# A nanobody on an Hpt domain: a walk through the interface

The target is an Hpt domain-containing protein from Devosiaceae. Hpt domains typically pass phosphate groups along bacterial signalling pathways. The binder is a nanobody, a single antibody domain that reaches its target mainly through three loops, CDR1, CDR2 and CDR3. Its residues are numbered sequentially along the chain shown. Every structure and every effect on binding described here was computed, and none has been tested at the bench.

Target sequence: MARSLEALFPAAYEAAARRRPIDLVHLAKQTLGDWALECEVMRMFDEVARTYFGRLEASTNSQELLVNLHALKGAASGVGAWGIVDMCKLAEHEVRQGDINPERIDDIAMTVEETRVFIAELLEDEPI

Starting nanobody: EVQLVESGGGLVQAGGSLRLSCVASGILDDDDVLAWYRQPPGNERDWVATIDSEQSGYADSVKGRFTVSRDNAKNTLYLQMNSLEPEDTATYYCWDLLKRIWGQGTLVTVSS

Modelled complex:
Amino acid sequence: MARSLEALFPAAYEAAARRRPIDLVHLAKQTLGDWALECEVMRMFDEVARTYFGRLEASTNSQELLVNLHALKGAASGVGAWGIVDMCKLAEHEVRQGDINPERIDDIAMTVEETRVFIAELLEDEPI
Amino acid sequence: EVQLVESGGGLVQAGGSLRLSCVASGILDDDDVLAWYRQPPGNERDWVATIDSEQSGYADSVKGRFTVSRDNAKNTLYLQMNSLEPEDTATYYCWDLLKRIWGQGTLVTVSS
């Protein structure tokens, strides 16, 4: 019996209900609460997210899509950007089924931008 | 403007328990990310625990012994410390991560 995408990927369909784009409890555990290191990790993610999403946008076939979704997912997982991770998982599933939702890349773009805005606002007054 | 004030520190014997409180002068938002840090005498400030509305995380050295919790109705963050050891001796600080506000600290001394 076929299951709906929402039943398979409930977190992706609930991503808009997340309060913060980055899981700061996760980041505290990874950095042992070192705020300067947390800032550096978030700044690195901000830089690489634009690059990895650009590669995803430029993909022209399923194989390229899967590679670039995996790369973006890995970077997002490292910083605790679970909204991006969950969207990438959904997109990977759709690509493997040969039926990617045309709006999926736009959904990922929006989630990446929300995360980048959050980082920029959180770090506005932090020295580099 | 929010201010954070810690209390509940004191002298306690090893193996004992203590509960610290951190009271906010303003309203704590459900979205706040709150934390406990500690500074042992002559050492750097170390992370203890962080809590948000959904989860908490702990330093390995306190996991299983300390519990962080919050009561938004009282604008208060708590740290329940059990099975205290002399190595837990420190000034304990609360911190609001999103507002970047520290409390003034409360001293905990654990004697053998």

The site poses a mixed chemical problem. Leu24, Val25, Ala28 and Trp35 of the target offer greasy surface, but charged residues surround them: Arg19, Arg20 and Lys29 are positive, while Asp23, Glu38 and Glu126 are negative. A binder has to cover the greasy parts and still give each nearby charge a suitable partner. The mutants below were built one after another, each from the best design so far.

## 1. D30Y/D52Y

This mutant changed Asp30 in CDR1 and Asp52 in CDR2 to tyrosine. Its predicted affinity was far lower, so the starting design was kept. Asp30 had made no steady contact with the target. Asp52 had formed a salt bridge with the target's Arg20 and packed against Val25, despite lying near the like-charged Asp23. With both tyrosines in place, the model could not settle on a reliable binding arrangement. Loss of the negative charge facing Arg20 may have contributed, but the paired changes cannot be separated.

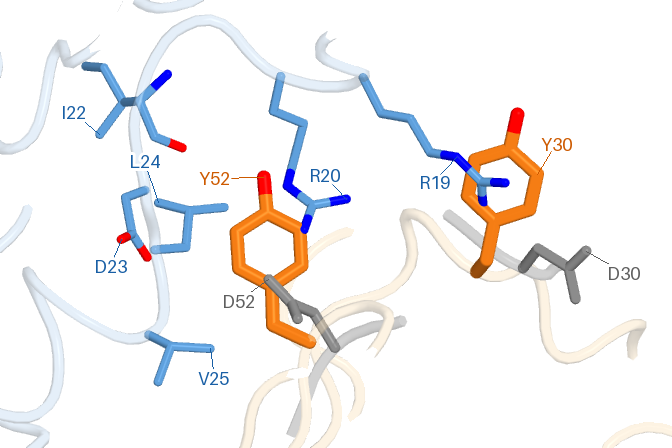
Close-up of D30Y/D52Y laid onto the earlier design's pose, with the old side chains in gray, the new ones in orange and target residues, including Arg20, Asp23 and Val25, in blue. Dashes in these pictures mark polar contacts in a single prediction; only those that persist from model to model count as bonds in the text.

## 2. G57A

Here Gly57 in CDR2 became alanine. The modelled interaction got stronger, and G57A was carried forward. Glycine has no side chain, and at this position it had only grazed the target's Val25 and Lys29. Alanine packed against Lys29, so the likely gain was a little extra contact surface. The binder's Lys63 also came near Lys29, a pairing of like charges that did not outweigh the benefit in the prediction.

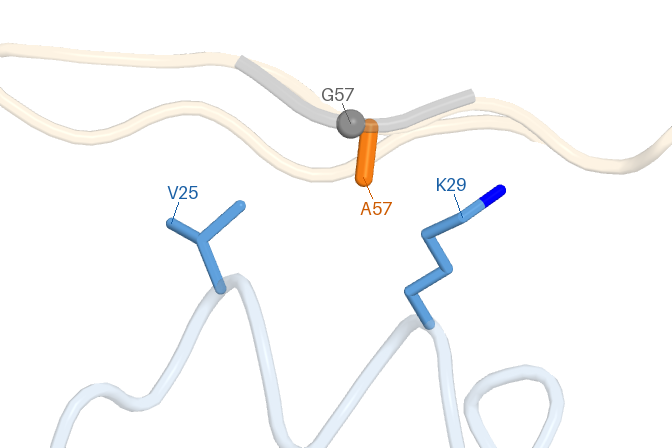
Close-up of G57A beside the target's Val25 and Lys29.

## 3. V33E

The change was Val33 to glutamate, in CDR1. By the model, this mutant was far less likely to bind, and the best design so far was unchanged. Val33 had packed against the target's Leu24, greasy side chain on greasy side chain. Glutamate put a negative charge there, and no dependable placement of the binder emerged. A charge set against leucine, without a partner of its own, is a plausible cause.

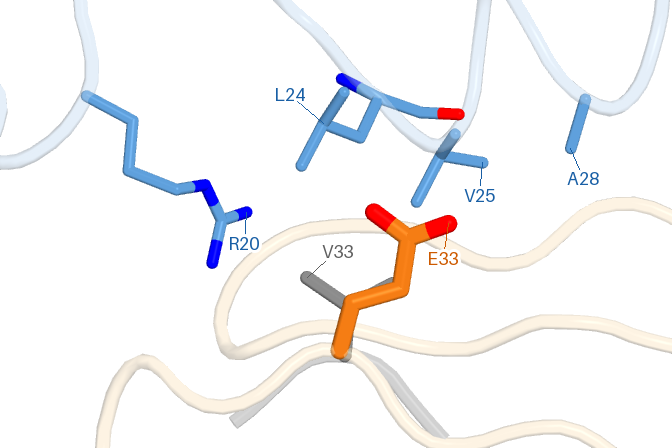
Close-up of V33E, with the target's Arg20, Leu24, Val25 and Ala28.

## 4. R100W

In CDR3, Arg100 was changed to tryptophan. The change was expected to reduce affinity severely, and it was not kept. Arg100 had done several jobs: its side chain packed against the target's Trp35, hydrogen-bonded to the backbone of Leu122 and formed a salt bridge with Glu126. Tryptophan is large and aromatic but carries no positive charge, so it could not replace the salt bridge. That probably mattered, since the model lost its grip on how the two proteins fit together.

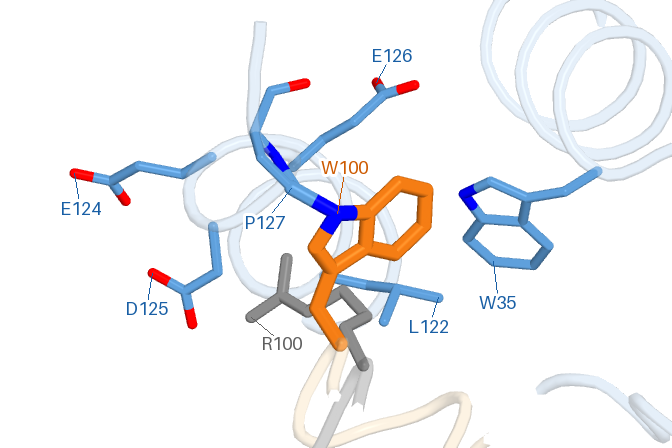
Close-up of R100W, with the target's Trp35, Leu122 and Glu126 among the residues drawn.

## 5. Q55I

Gln55 in CDR2 became isoleucine. Predicted affinity fell sharply, leaving the G57A design in place. Gln55 had hydrogen-bonded to the target's Asp23 while packing against Val25. Isoleucine could suit the valine, but its side chain cannot hydrogen-bond to an aspartate. The unmet polar partner may explain why no trustworthy complex was found.

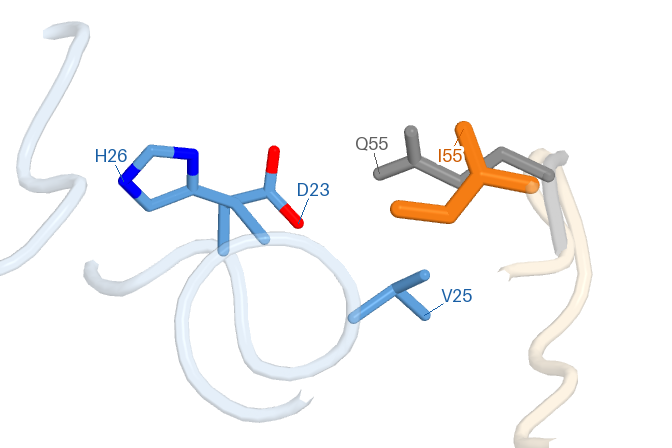
Close-up of Q55I laid onto the earlier design's pose, near the target's Asp23, Val25 and His26.

## 6. D52I

This mutant returned to Asp52, now changed alone to isoleucine. The modelled interaction became much weaker, and the change was dropped. The salt bridge with the target's Arg20 needs a negative charge, which isoleucine lacks. It is greasy enough for neighbouring Val25, yet the model again failed to place the binder with any certainty. The loss of charge is the simplest inference.

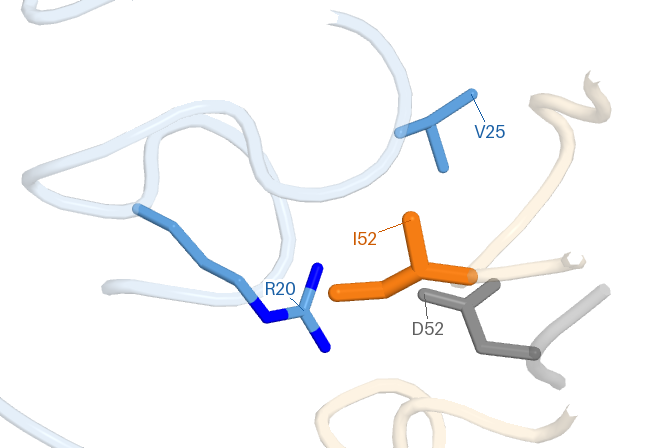
Close-up of D52I, with the target's Arg20 and Val25.

## 7. T50K/L97I

Two changes were made together: Thr50 in CDR2 to lysine and Leu97 in CDR3 to isoleucine. The mutant was, by the model, far less likely to bind, so the best design so far stood. Lys50 kept Thr50's packing on the target's Val25 and Ala28 and added a salt bridge with Glu38. Ile97 still packed against Trp35, as Leu97 had. Elsewhere, the binder's Tyr37 and Trp47 lost packing on Gly33 and Lys29, respectively, while Val33, Trp95 and Leu98 picked up new contacts. The contacts do not clearly explain so large a drop, nor show which change caused it.

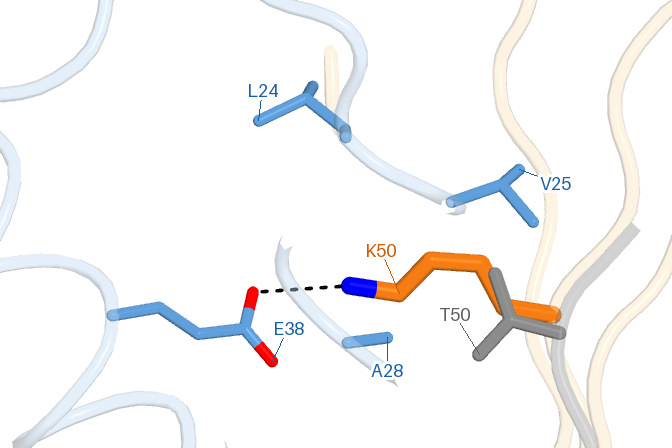
Close-up of T50K, with the target's Leu24, Val25, Ala28 and Glu38.

## 8. D52E

Asp52 was now changed to glutamate, which keeps the negative charge but is longer. Predicted affinity was lower, and aspartate was retained. The salt bridge with the target's Arg20 survived, as did the closeness to Asp23. The packing on Val25 was lost, however, and so was the binder's Gln55 hydrogen bond to Asp23. Charge alone therefore seemed insufficient; the extra length probably disturbed a snug fit.

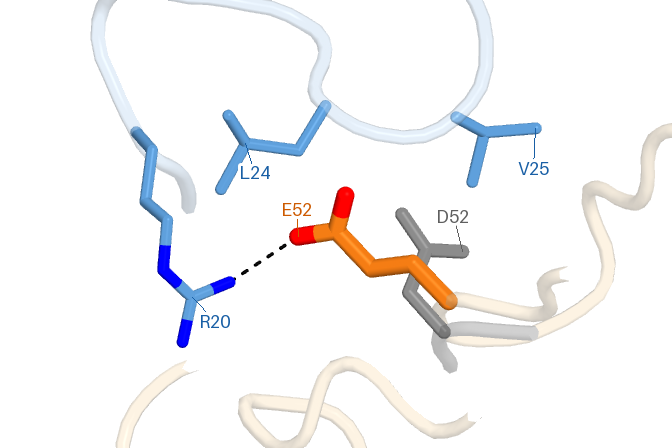
Close-up of D52E, with the target's Arg20, Leu24 and Val25.

## 9. D31K/Q55Y

This mutant joined Asp31 to lysine, in CDR1, with Gln55 to tyrosine, in CDR2. The pair was expected to reduce affinity and was not carried forward. Residue 31 kept its backbone hydrogen bond to the target's Arg20, although its side chain was now positive, like the arginine. Tyr55 lost both the hydrogen bond to Asp23 and the packing on Val25, merely grazing Arg19 and Val25. Either the like charge or the lost contacts could have contributed; the pair does not tell them apart.

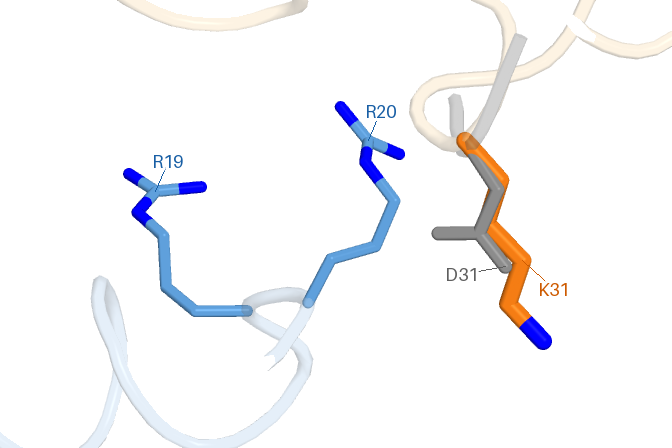
Close-up of D31K, with the target's Arg19 and Arg20.

## 10. L97Y

Leu97 in CDR3 was changed to tyrosine. Predicted affinity was essentially level, and leucine was kept. Both side chains packed on the target's Trp35, and an aromatic ring is a reasonable partner for tryptophan. Around it, contacts were traded: the binder's Val33 and Leu98 gained packing on Arg20, and Leu98 also reached Phe118, while Trp47 lost its packing on Lys29.

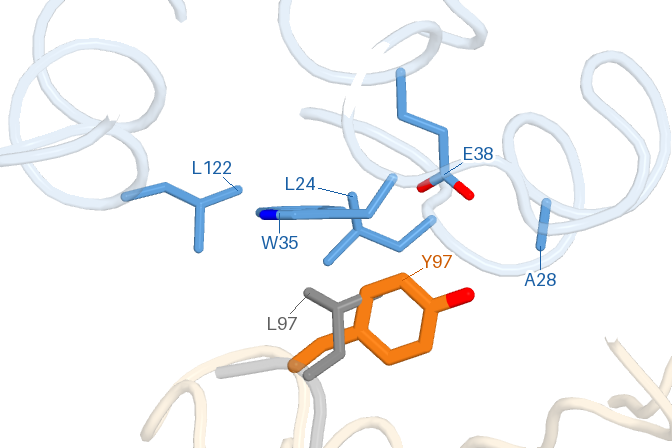
Close-up of L97Y, with the target's Trp35 and its neighbours Leu24, Ala28, Glu38 and Leu122.

## 11. E54F

Glu54 in CDR2 became phenylalanine. The mutant was more likely to bind, by the model, and became the best design so far. Glu54 had made no steady contact. Phe54 packed against the target's Arg19, and a flat aromatic ring can rest favourably against an arginine side chain, which probably helped. The near approach of the binder's Lys63 to Lys29 also disappeared.

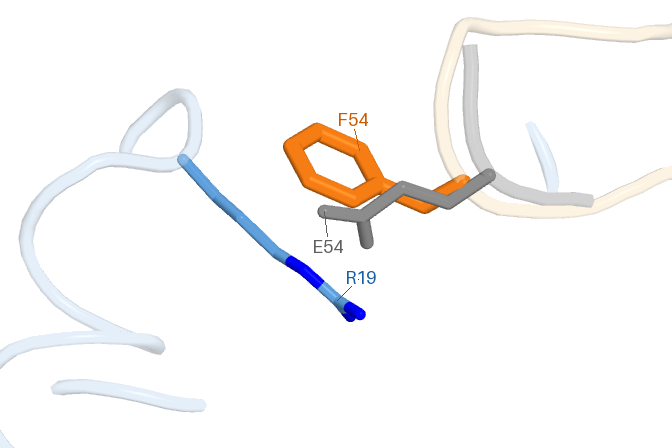
Close-up of E54F beside the target's Arg19.

## 12. L97W

Position 97 was tested again, with leucine changed to tryptophan. The modelled interaction weakened greatly, and the change was rejected. Trp97 touched more of the target than Leu97 had, packing on Leu24, Trp35, Glu38, Met42 and Leu122. But the binder's Phe54 lost Arg19, and Tyr58 and Asp60 lost their bonds to Lys29. The side chain's bulk may have shifted the binder, costing it contacts at the other end.

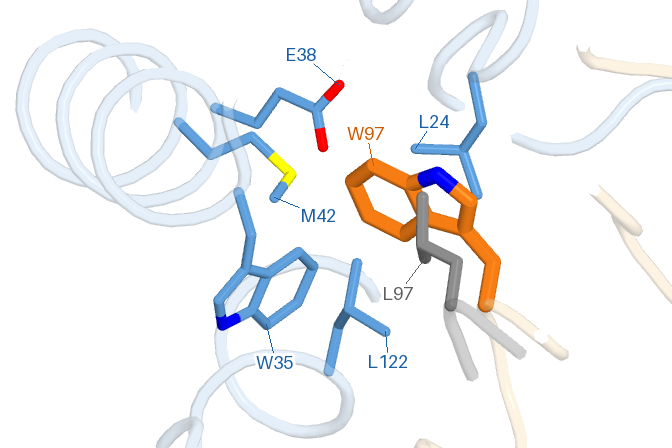
Close-up of L97W, with the target's Leu24, Trp35, Glu38, Met42 and Leu122.

## 13. Y58I

Tyr58 in CDR2 was changed to isoleucine. The prediction barely moved, so the design with Phe54 remained the reference. The contact here was a hydrogen bond from the binder's backbone to the target's Lys29, and it persisted. Because the side chain was not making that bond, swapping it plausibly mattered little.

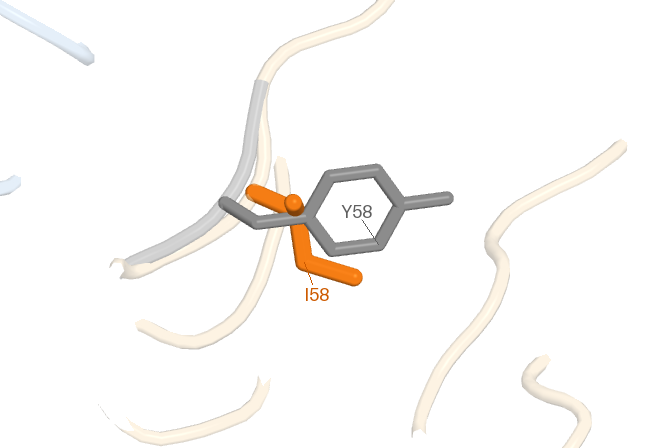
Close-up of Y58I, where no target residue lies near enough to be drawn.

## 14. S56T/L97D

Ser56 in CDR2 became threonine, and Leu97 became aspartate. Together they lowered predicted affinity, and neither was kept. Thr56 grazed the target's Val25 just as Ser56 had. Asp97 still packed on Trp35 but sat near the negative Glu38, and the bonds from Tyr58 and Asp60 to Lys29 were lost. Repulsion between like charges is a likely factor, though the changes were not tested apart.

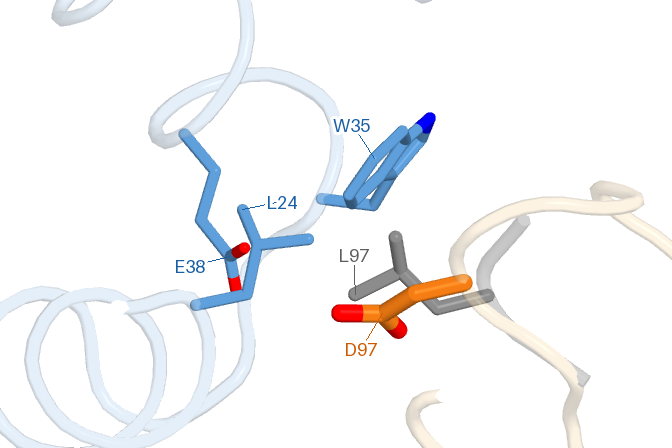
Close-up of L97D, with the target's Leu24, Trp35 and Glu38.

## 15. L98E

The change was Leu98 to glutamate, in CDR3. Predicted affinity dropped, and leucine stayed. Leu98 had only brushed the target's Arg20, Leu24 and Leu122. Glu98 formed a salt bridge with Arg20, which looks attractive in isolation, but Phe54 lost its packing on Arg19. The new charge also sat close to greasy surface, so the salt bridge may not have repaid its cost.

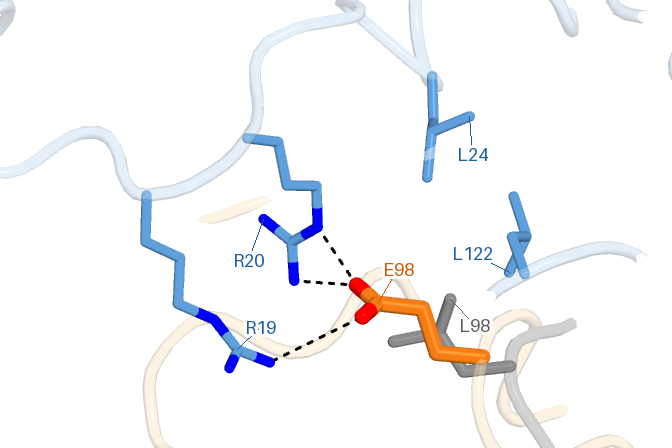
Close-up of L98E, with the target's Arg19, Arg20, Leu24 and Leu122.

## 16. D52N

Asp52 was changed to asparagine, nearly the same size but uncharged. The mutant was much less likely to bind, according to the model, and aspartate was kept. Asparagine is polar but cannot form a salt bridge with the target's Arg20, and the predicted complex lost its definition. With size almost constant, the missing negative charge is the natural suspect.

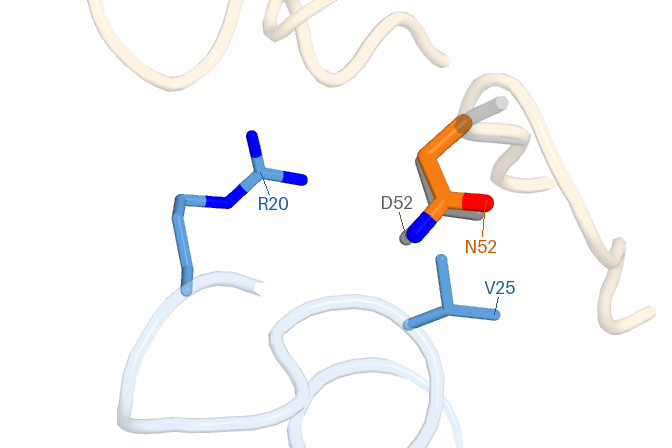
Close-up of D52N laid onto the earlier design's pose, with the target's Arg20 and Val25.

## 17. D32Y/R100K

Asp32 in CDR1 became tyrosine and Arg100 in CDR3 became lysine. The pair was expected to enhance affinity, and both changes were carried forward. Tyr32 only skimmed the target's Arg20. Lys100 preserved the positive charge, keeping the salt bridge with Glu126 and the hydrogen bond to Leu122's backbone; it gave up packing on Trp35 but gained it on Leu122. Nearby, the binder's Asp31 exchanged its backbone hydrogen bond to Arg20 for a salt bridge. Removing the negative charge at position 32 may also have played a part, but the gain belongs to the pair.

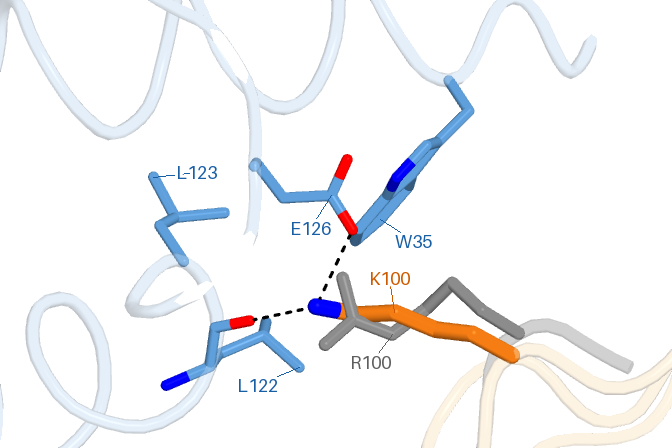
Close-up of R100K, with the target's Trp35, Leu122, Leu123 and Glu126.

## 18. D52S/S56Y

In CDR2, Asp52 became serine and Ser56 became tyrosine. Predicted affinity was far lower, and the best design so far was unaffected. Ser52 had no charge to pair with the target's Arg20 and barely met it or Val25. Tyr56, despite its size, touched Val25 no more than serine had. The binder's Trp47 also lost packing on Ala28. The missing salt bridge is the likeliest weakness, though two changes were made.

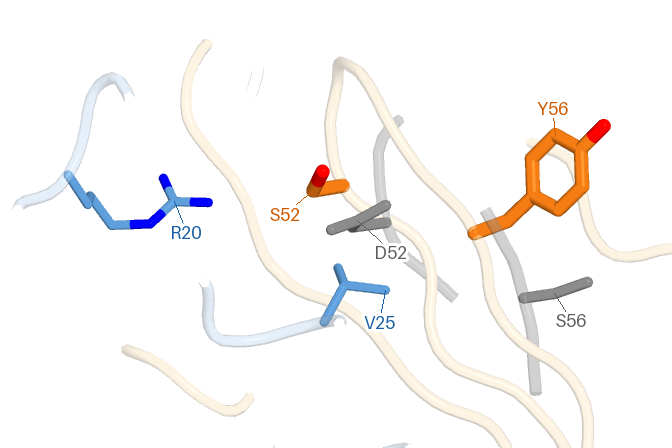
Close-up of D52S/S56Y, with the target's Arg20 and Val25.

## 19. Y58K

Tyr58 was changed to lysine. The modelled interaction was about as strong as before, and tyrosine was retained. As with isoleucine, the backbone hydrogen bond to the target's Lys29 remained. Even a positive side chain near that lysine made little difference, consistent with the backbone doing the work here.

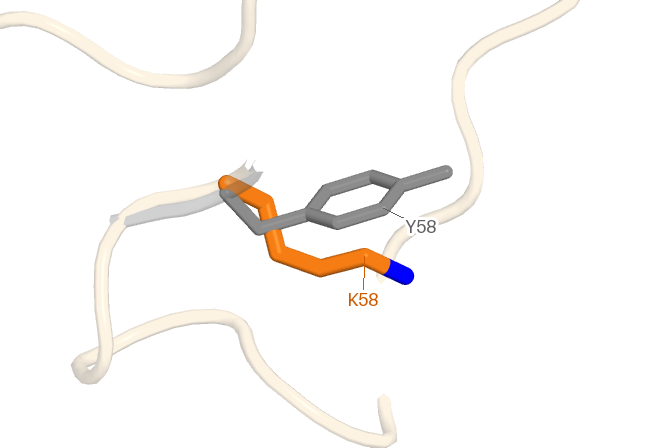
Close-up of Y58K, where no target residue lies near enough to be drawn.

## The final design

The overall best was the D32Y/R100K mutant, which also carried G57A and E54F. Its predicted affinity was far higher than that of the starting design.

Final nanobody: EVQLVESGGGLVQAGGSLRLSCVASGILDDDYVLAWYRQPPGNERDWVATIDSFQSAYADSVKGRFTVSRDNAKNTLYLQMNSLEPEDTATYYCWDLLKKIWGQGTLVTVSS

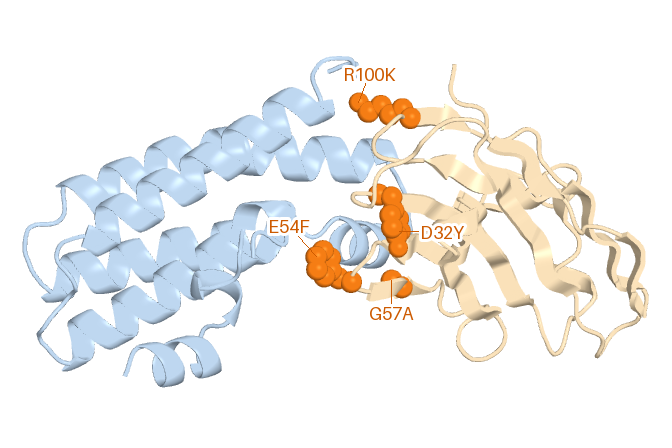
The whole final complex, with the target in pale blue, the binder in pale orange and the side chains that differ from the start shown as orange spheres.

## What this target wants from a binder

The predictions favor a negative charge of the right length at position 52, facing the target's Arg20. Aspartate outperformed glutamate, and every uncharged replacement did far worse, though two of those came with a second change. At position 55, they favor a side chain that can hydrogen-bond to Asp23 while resting on Val25, as glutamine does. At position 100, a positive charge suits Glu126: lysine worked within an improved pair, whereas tryptophan failed in the model.

The greasy surface calls for restraint as well as contact. Valine at 33 suits Leu24, and glutamate there is best avoided. At 97, leucine or tyrosine fits against Trp35, while tryptophan appears too bulky and aspartate, tested only in a pair, looks unfavourable near Glu38. Leucine at 98 was preferred to glutamate, even though glutamate gained a salt bridge.

The edge of CDR2 offered room to improve, with phenylalanine at 54 against Arg19 and alanine at 57 against Lys29. Position 58 appears tolerant because its contact comes from the backbone. The broader lesson is to match each charge, fill gaps modestly, and check that a new contact does not cost older ones elsewhere.